# Editing a nanobody against a CHC2-type zinc finger protein

How does a binder grip a surface where oily aromatic rings lie beside an acidic side chain and exposed backbone? The rings favour close nonpolar packing, while polar groups need new partners if they are to give up water. This site on the zinc finger CHC2-type domain-containing protein from [Eubacterium] siraeum poses both problems to a nanobody (VHH).

Target sequence: MSFSKSKPSNYVTKEQIERARNVDMVEFLERTEGFSVKKSGNGYRCDVHDSLFITNDRKGWYWNSRDEGGNNAIAFCMKIYGQSFTEAVKSLCGDI

Starting nanobody: QVQLQESGGGLVQAGDSLRLSCTTSGSTSRAYLMGWFRQAPGEEREFGASIRWGGLANYADSVKGRFTISRDNAKNTVYLQMNSLKAEDTAVYYCAAGEPLGILPPDSVDYWGQGTQVTVSS

Here is the predicted structure of the unmutated complex.
Amino acid sequence: MSFSKSKPSNYVTKEQIERARNVDMVEFLERTEGFSVKKSGNGYRCDVHDSLFITNDRKGWYWNSRDEGGNNAIAFCMKIYGQSFTEAVKSLCGDI
Amino acid sequence: QVQLQESGGGLVQAGDSLRLSCTTSGSTSRAYLMGWFRQAPGEEREFGASIRWGGLANYADSVKGRFTISRDNAKNTVYLQMNSLKAEDTAVYYCAAGEPLGILPPDSVDYWGQGTQVTVSS
Repeated sequence: MSFSKSKPSNYVTKEQIERARNVDMVEFLERTEGFSVKKSGNGYRCDVHDSLFITNDRKGWYWNSRDEGGNNAIAFCMKIYGQSFTEAVKSLCGDI
Repeated sequence: QVQLQESGGGLVQAGDSLRLSCTTSGSTSRAYLMGWFRQAPGEEREFGASIRWGGLANYADSVKGRFTISRDNAKNTVYLQMNSLKAEDTAVYYCAAGEPLGILPPDSVDYWGQGTQVTVSS
């Protein structure tokens, strides 16, 4: 038994990563932040932060006022919320 | 406008637990990022914890594992459960509200409460 001292909080499975990669950004933002996200042009925008744009496929995002963007919700959690990769995956899977 | 009222502070002994509450009143149409800061005498106000509308929480390293932030949106109330308190936790604790999607650095807070004193003796 006495061997590797892995850090349980830093472990995520391939299944968790795949789920996190496929999170719907519109649903995620509405659930996590509690504001509305509406169809706007060829994508979606938040009522509260209209410089944040979600792509038509509901996966990618660009936040013009912060000059930040990404291809999925994992990137959002890491860049905007300041989470590590493992923290981001767990947040998106509802584990934290 | 929005008003924040803290409660639950007091004098406790090291090792004790204490639960702070912060109730929001006024215009609540916006889902604020809520948080707790603290300020010890002679120090700057320091981030402790924050919680998003949906419950996603962030913690300063100094309180991770001992403090838990939570919220009850139906009651417009945010809680800070403080366990294993130490003399170093002595401070005025402030409730804070800021824009969603942000991180709560002190200069990004839109509304502050008046503060509640927590004193940890012995």

All structures and outcomes here are computed predictions, plausible but untested by experiment. Residues are numbered sequentially along each chain, without an antibody numbering scheme.

At the start, the binder's CDR2 loop lies against target Thr32, Glu33, Gly34 and Tyr81. CDR3 meets target Glu33 and an aromatic cluster of Phe35, His49, Trp63 and Phe76, while CDR1 touches Gly34. Each mutant is compared with its parent, the best design so far, and every edit is in the binder.

## p.Trp53Asp

What does p.Trp53Asp do to complex formation? Complex formation is predicted to be strongly disfavoured.

In CDR2, Trp53 rests against target Glu33 and Gly34 and makes a backbone-to-backbone hydrogen bond with target Thr32. The mutant has no reliable modelled placement. Aspartate removes a broad packing surface and brings negative charge near Glu33, and either could explain the loss. Trp53 stays.

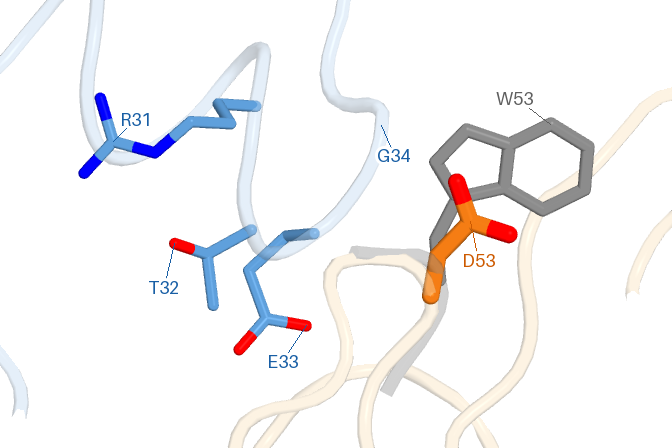
The p.Trp53Asp edit, with the old side chain in gray, the new one in orange and target Arg31, Thr32, Glu33 and Gly34 in blue. In every panel, a dashed line is a polar contact in that particular model; some don't hold up in repeat predictions, and the text doesn't count them.

## p.Leu101Pro

Is p.Leu101Pro an improvement over the parent? No, its predicted binding is on par.

Leu101 in CDR3 contacts target Glu33 and the aromatic cluster, and its backbone hydrogen-bonds to Glu33. Proline, which has no backbone NH, loses that bond but keeps the packing and also reaches target Ile80. The gain may offset the loss. The parent is retained.

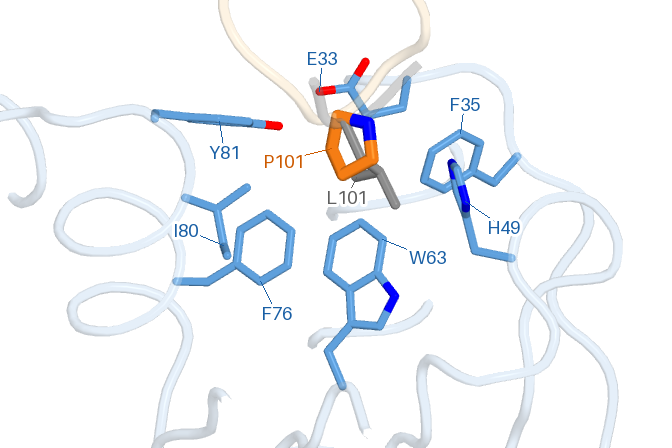
The p.Leu101Pro edit among target Glu33, Phe35, His49, Trp63, Phe76 and Ile80.

## p.Gly54Ala + p.Glu99Asp

Would p.Gly54Ala + p.Glu99Asp compromise the binder's hold? Yes, the prediction is a severe weakening.

Gly54 in CDR2 hydrogen-bonds to target Thr32, backbone to backbone, whereas Glu99 in CDR3 only grazes target Val48 and His49. The mutant cannot be placed with confidence. An added methyl group beside the backbone pairing is a reasonable suspect, but the two edits are not separated. Neither is kept.

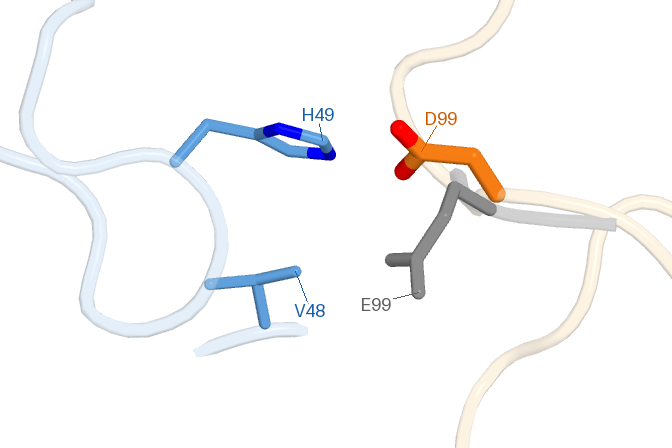
The p.Glu99Asp edit laid onto the parent's pose, near target Val48 and His49.

## p.Arg30Lys + p.Leu101Val

How does p.Arg30Lys + p.Leu101Val affect complex formation? It is predicted to be favoured.

Position 30 in CDR1 makes no lasting target contact with either side chain. Val101 preserves leucine's packing and its backbone hydrogen bond to target Glu33, and binder Ile103 gains contact with target Tyr81. The shorter valine may let CDR3 settle differently, although lysine could contribute indirectly. This mutant becomes the parent.

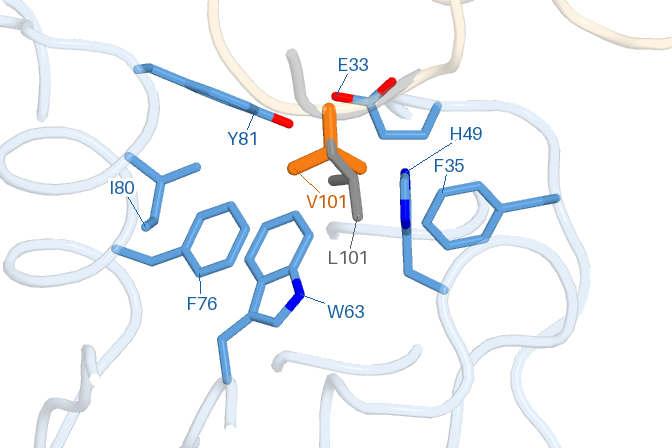
The p.Leu101Val edit beside target Glu33, Phe35, His49, Trp63, Phe76 and Tyr81.

## p.Ala31Thr

Does p.Ala31Thr improve on the parent? No, it is a large step backward in predicted binding.

In CDR1, Thr31 keeps alanine's contact with target Gly34 and adds a hydrogen bond to the backbone of target Glu33. However, binder Pro100 loses target Val48, and binder Ile103 loses target Tyr81. In this parent, the new bond seems to come at the expense of CDR3 packing. The edit is set aside.

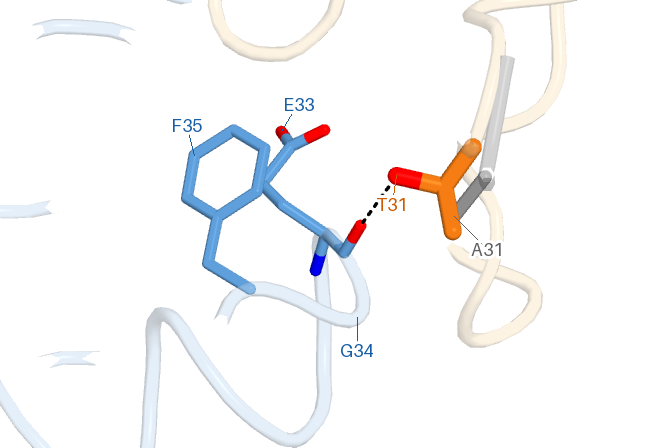
The p.Ala31Thr edit next to target Glu33, Gly34 and Phe35.

## p.Leu56Pro + p.Gly102Tyr

Is p.Leu56Pro + p.Gly102Tyr likely to loosen the hold? Yes, the modelled hold is far weaker.

Leu56 in CDR2 lies against target Thr32 and Tyr81, and Gly102 in CDR3 skims target Arg66, Ile80 and Tyr81. No dependable bound arrangement emerges for the mutant. Proline could distort CDR2, or tyrosine could crowd the interface. Both edits are dropped.

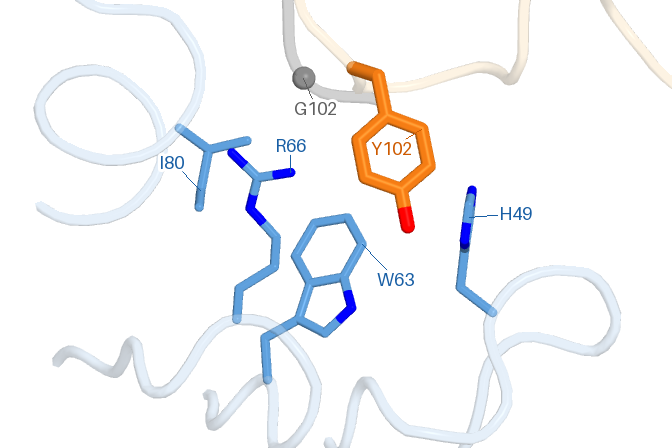
The p.Gly102Tyr edit with target His49, Trp63, Arg66 and Ile80.

## p.Gly54Trp

What is the effect of p.Gly54Trp on complex formation? The complex is predicted to be much less favourable.

Gly54 approaches closely enough to pair with the backbone of target Thr32. With tryptophan there, the binder's position becomes uncertain. The large ring may not fit, or the loop may need a backbone shape that glycine adopts most easily. The parent stands.

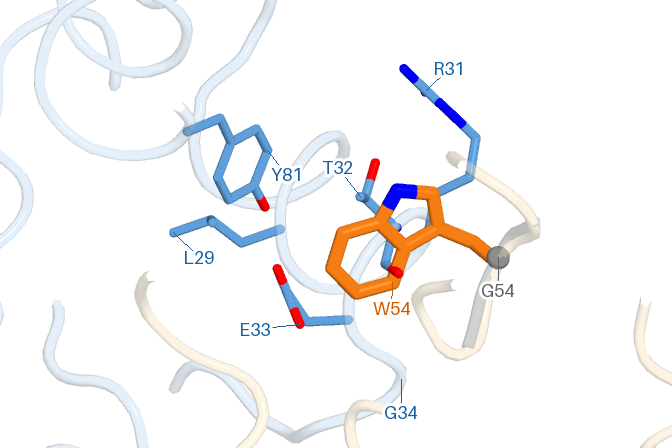
The p.Gly54Trp edit overlaid on the parent's pose, near target Arg31, Thr32, Glu33 and Tyr81.

## p.Gly54Ser

Is p.Gly54Ser an advance on the parent? No, predicted binding falls sharply.

Even this small replacement leaves no trustworthy model of the pairing with target Thr32. Since serine and tryptophan each fare badly alone, the position probably needs glycine's backbone freedom or its lack of a side chain. The earlier alanine mutant fits that reading. Gly54 remains.

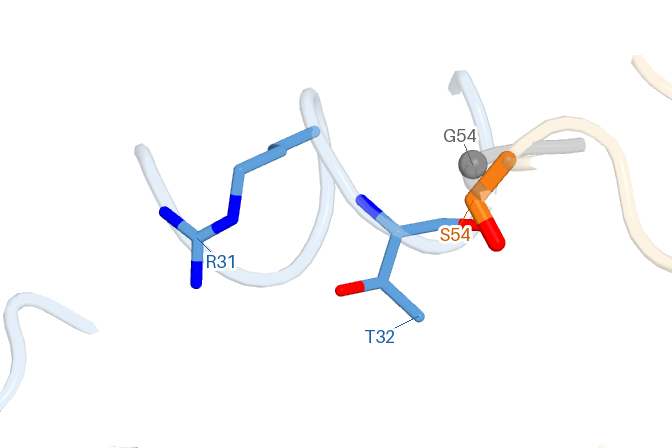
The p.Gly54Ser edit beside target Arg31 and Thr32.

## p.Arg52Asn

Would p.Arg52Asn weaken the binder's grip? Yes, it is expected to weaken greatly.

Arg52 in CDR2 forms a salt bridge with target Glu33 and lies against target Thr32 and Tyr81. Asparagine is shorter and neutral, and the mutant finds no convincing fit. Arginine probably suits this spot because it offers both positive charge and a long packing surface. It is retained.

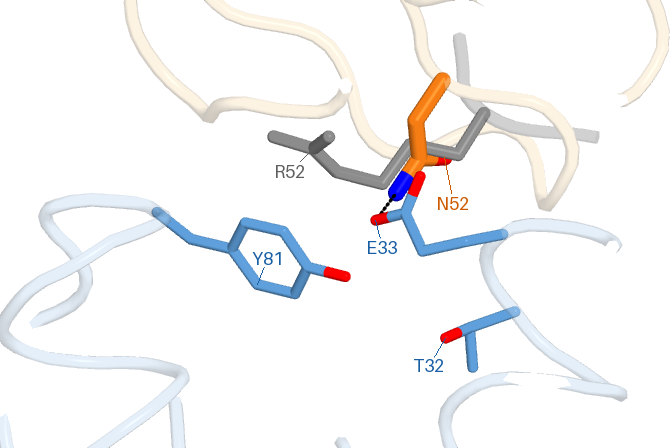
The p.Arg52Asn edit with target Thr32, Glu33 and Tyr81.

## p.Arg52Leu + p.Pro100Arg

How does complex formation respond to p.Arg52Leu + p.Pro100Arg? It is predicted to be heavily disfavoured.

Leucine cannot reproduce Arg52's salt bridge to target Glu33. In CDR3, Pro100 contacts target Phe35 and Val48, with a backbone hydrogen bond to target His49, and a flexible, charged arginine may suit that patch poorly. The mutant's contacts are unresolved, so blame cannot be divided. The parent is unchanged.

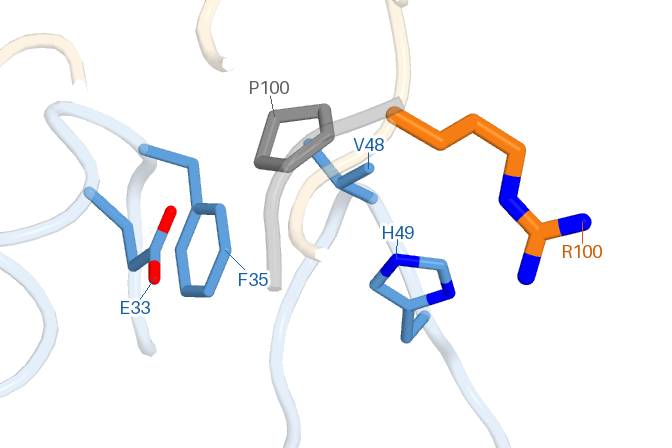
The p.Pro100Arg edit laid onto the parent's pose, beside target Glu33, Phe35, Val48 and His49.

## p.Leu56Val + p.Val101Gly

Does p.Leu56Val + p.Val101Gly outdo the parent? No, it is a major setback for modelled binding.

Valine shortens the CDR2 side chain that meets target Thr32 and Tyr81, and glycine removes the CDR3 side chain that meets the aromatic cluster. No clear binding mode remains. Lost nonpolar packing is a plausible cause at either position. Neither edit goes forward.

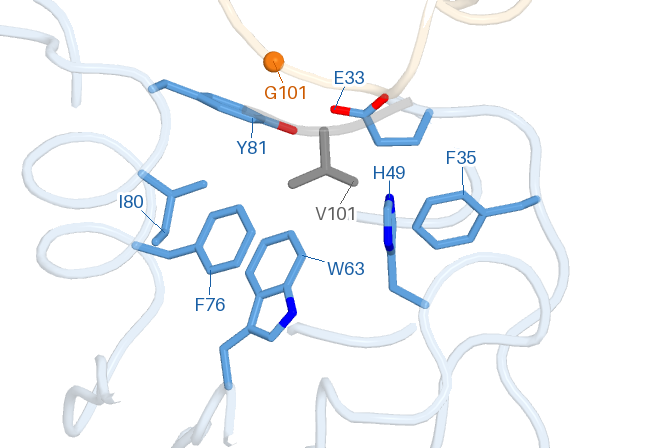
The p.Val101Gly edit overlaid on the parent's pose, among target Phe35, His49, Trp63 and Phe76.

## p.Arg52Ile + p.Gly102Ser

Would p.Arg52Ile + p.Gly102Ser compromise the hold? Yes, the computed hold suffers badly.

Isoleucine offers no charge to target Glu33, and serine adds a side chain where Gly102 brushes target Arg66, Ile80 and Tyr81. The mutant cannot be positioned reliably. Losing Arg52 may be sufficient, given the asparagine result, so serine's own effect is unknown. Both edits are discarded.

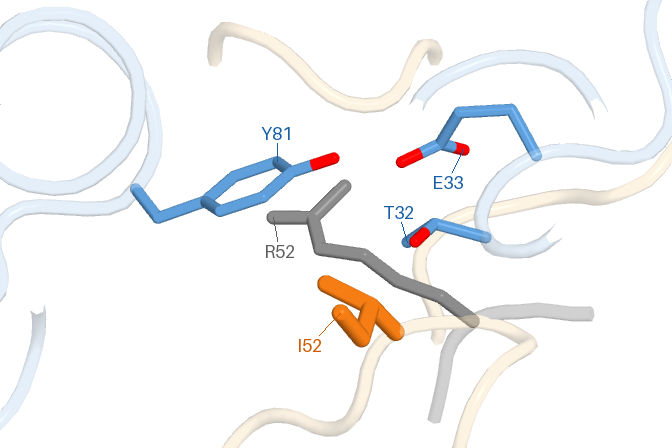
The p.Arg52Ile edit near target Thr32, Glu33 and Tyr81.

## p.Arg52Val + p.Pro100Tyr

What does p.Arg52Val + p.Pro100Tyr mean for complex formation? It is predicted to be strongly disfavoured.

Valine gives up the salt bridge to target Glu33, while tyrosine replaces the compact proline that meets target Phe35 and Val48. The resulting complex is too uncertain to read. Any aromatic packing that tyrosine might offer does not rescue a binder lacking Arg52. The parent carries on.

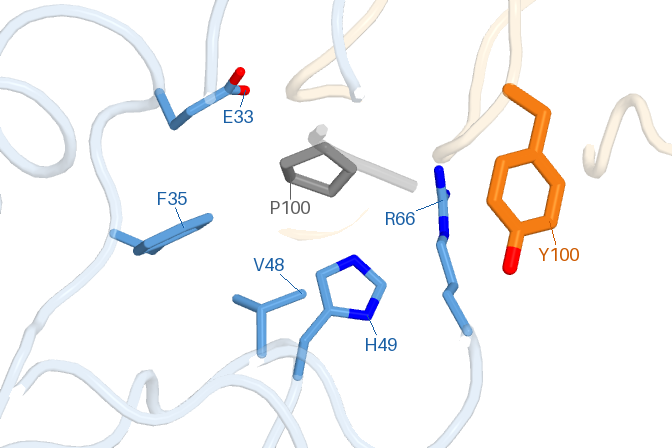
The p.Pro100Tyr edit laid onto the parent's pose, with target Phe35, Val48, His49 and Arg66.

## p.Ile103Val + p.Pro105Thr

Is p.Ile103Val + p.Pro105Thr an improvement over the parent? Yes, predicted binding improves.

Both edits lie in CDR3. Val103 leans on target Tyr81 as isoleucine does, and position 105 has no persistent target contact before or after. The contacts do not explain the gain, though a smaller side chain or the removal of proline might ease the loop's fit. This mutant becomes the parent.

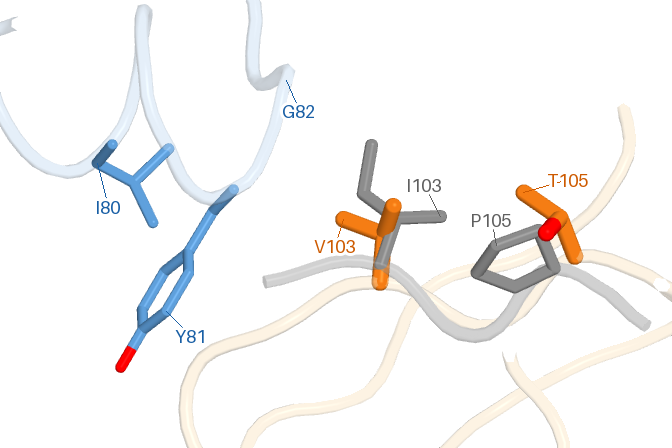
The p.Ile103Val + p.Pro105Thr edits with target Ile80, Tyr81 and Gly82.

## p.Leu56Ser + p.Val101Ile

Is p.Leu56Ser + p.Val101Ile likely to weaken the hold? Yes, a much weaker hold is predicted.

Leu56 now touches target Ser91 as well as Thr32 and Tyr81, and Val101 still meets Glu33 and the aromatic cluster. The mutant has no well-defined placement. Small, polar serine may sacrifice CDR2 packing. Isoleucine's shape could also matter, but size alone is an unlikely cause, since leucine fits at 101 in the starting design. Neither edit is kept.

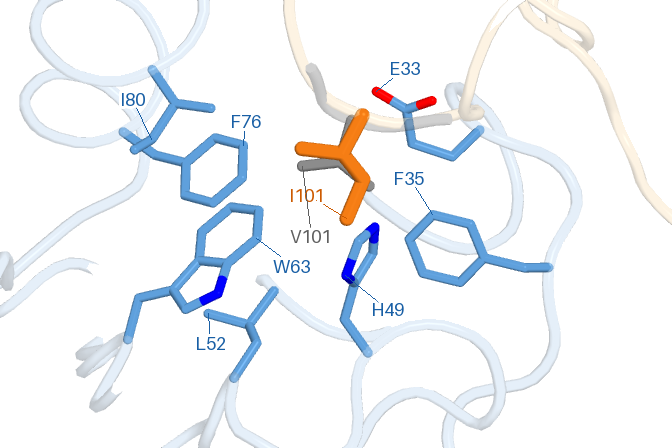
The p.Val101Ile edit among target Glu33, Phe35, His49, Trp63 and Phe76.

## p.Ala31Thr

How does p.Ala31Thr affect complex formation in the current parent? Complex formation is predicted to be favoured.

Thr31 again keeps the contact with target Gly34 and adds a hydrogen bond to the backbone of target Glu33. This time no loss appears elsewhere. The two parents differ only by p.Ile103Val + p.Pro105Thr, which suggests that the altered CDR3 accommodates the new CDR1 bond. The edit is kept.

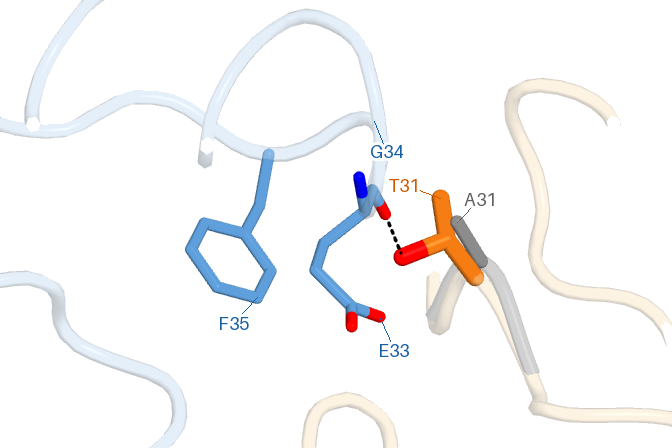
The p.Ala31Thr edit beside target Glu33, Gly34 and Phe35.

## p.Arg30Lys + p.Ala31Thr + p.Leu101Val + p.Ile103Val + p.Pro105Thr

These edits together give the best design, which has a confidently modelled interface and is predicted to bind far better than the starting nanobody.

Final sequence: QVQLQESGGGLVQAGDSLRLSCTTSGSTSKTYLMGWFRQAPGEEREFGASIRWGGLANYADSVKGRFTISRDNAKNTVYLQMNSLKAEDTAVYYCAAGEPVGVLTPDSVDYWGQGTQVTVSS

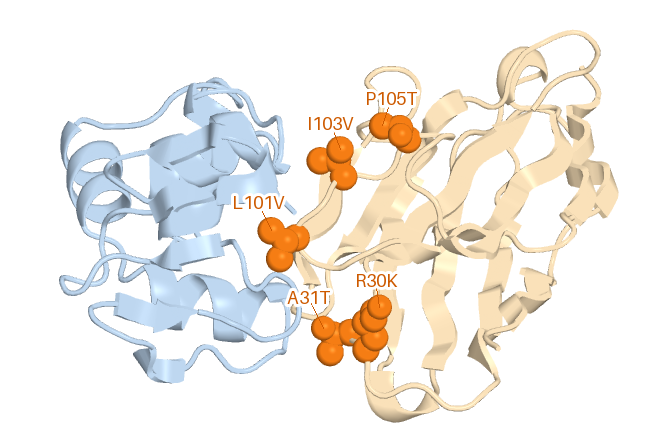
The whole final complex, with the target in pale blue, the binder in pale orange and side chains that differ from the start as orange spheres.

## What this target wants from a binder

In CDR2, the predictions favour a long, positive arginine at 52 for target Glu33, a broad tryptophan at 53, and glycine at 54 for backbone pairing with target Thr32. Nonpolar leucine at 56 covers target Thr32, Tyr81 and Ser91, although it is only ever replaced alongside another edit. Framework Lys64 also forms a salt bridge with target Glu87 in the final model, but its importance is untested.

In CDR3, the predictions favour compact nonpolar residues: proline at 100 against target Phe35 and Val48, valine at 101 in the aromatic cluster, and valine at 103 on target Tyr81. These preferences come from paired edits, and position 101 also accommodates leucine or proline. In CDR1, threonine at 31 supplies a hydrogen bond to the target backbone, but helps only in the parent carrying Val103 and Thr105.

The predictions argue against removing the charge at 52, placing an acid at 53, adding a side chain at 54, or trimming 56 and 101 together. They favour a new hydrogen bond when the packing of the other loops survives it.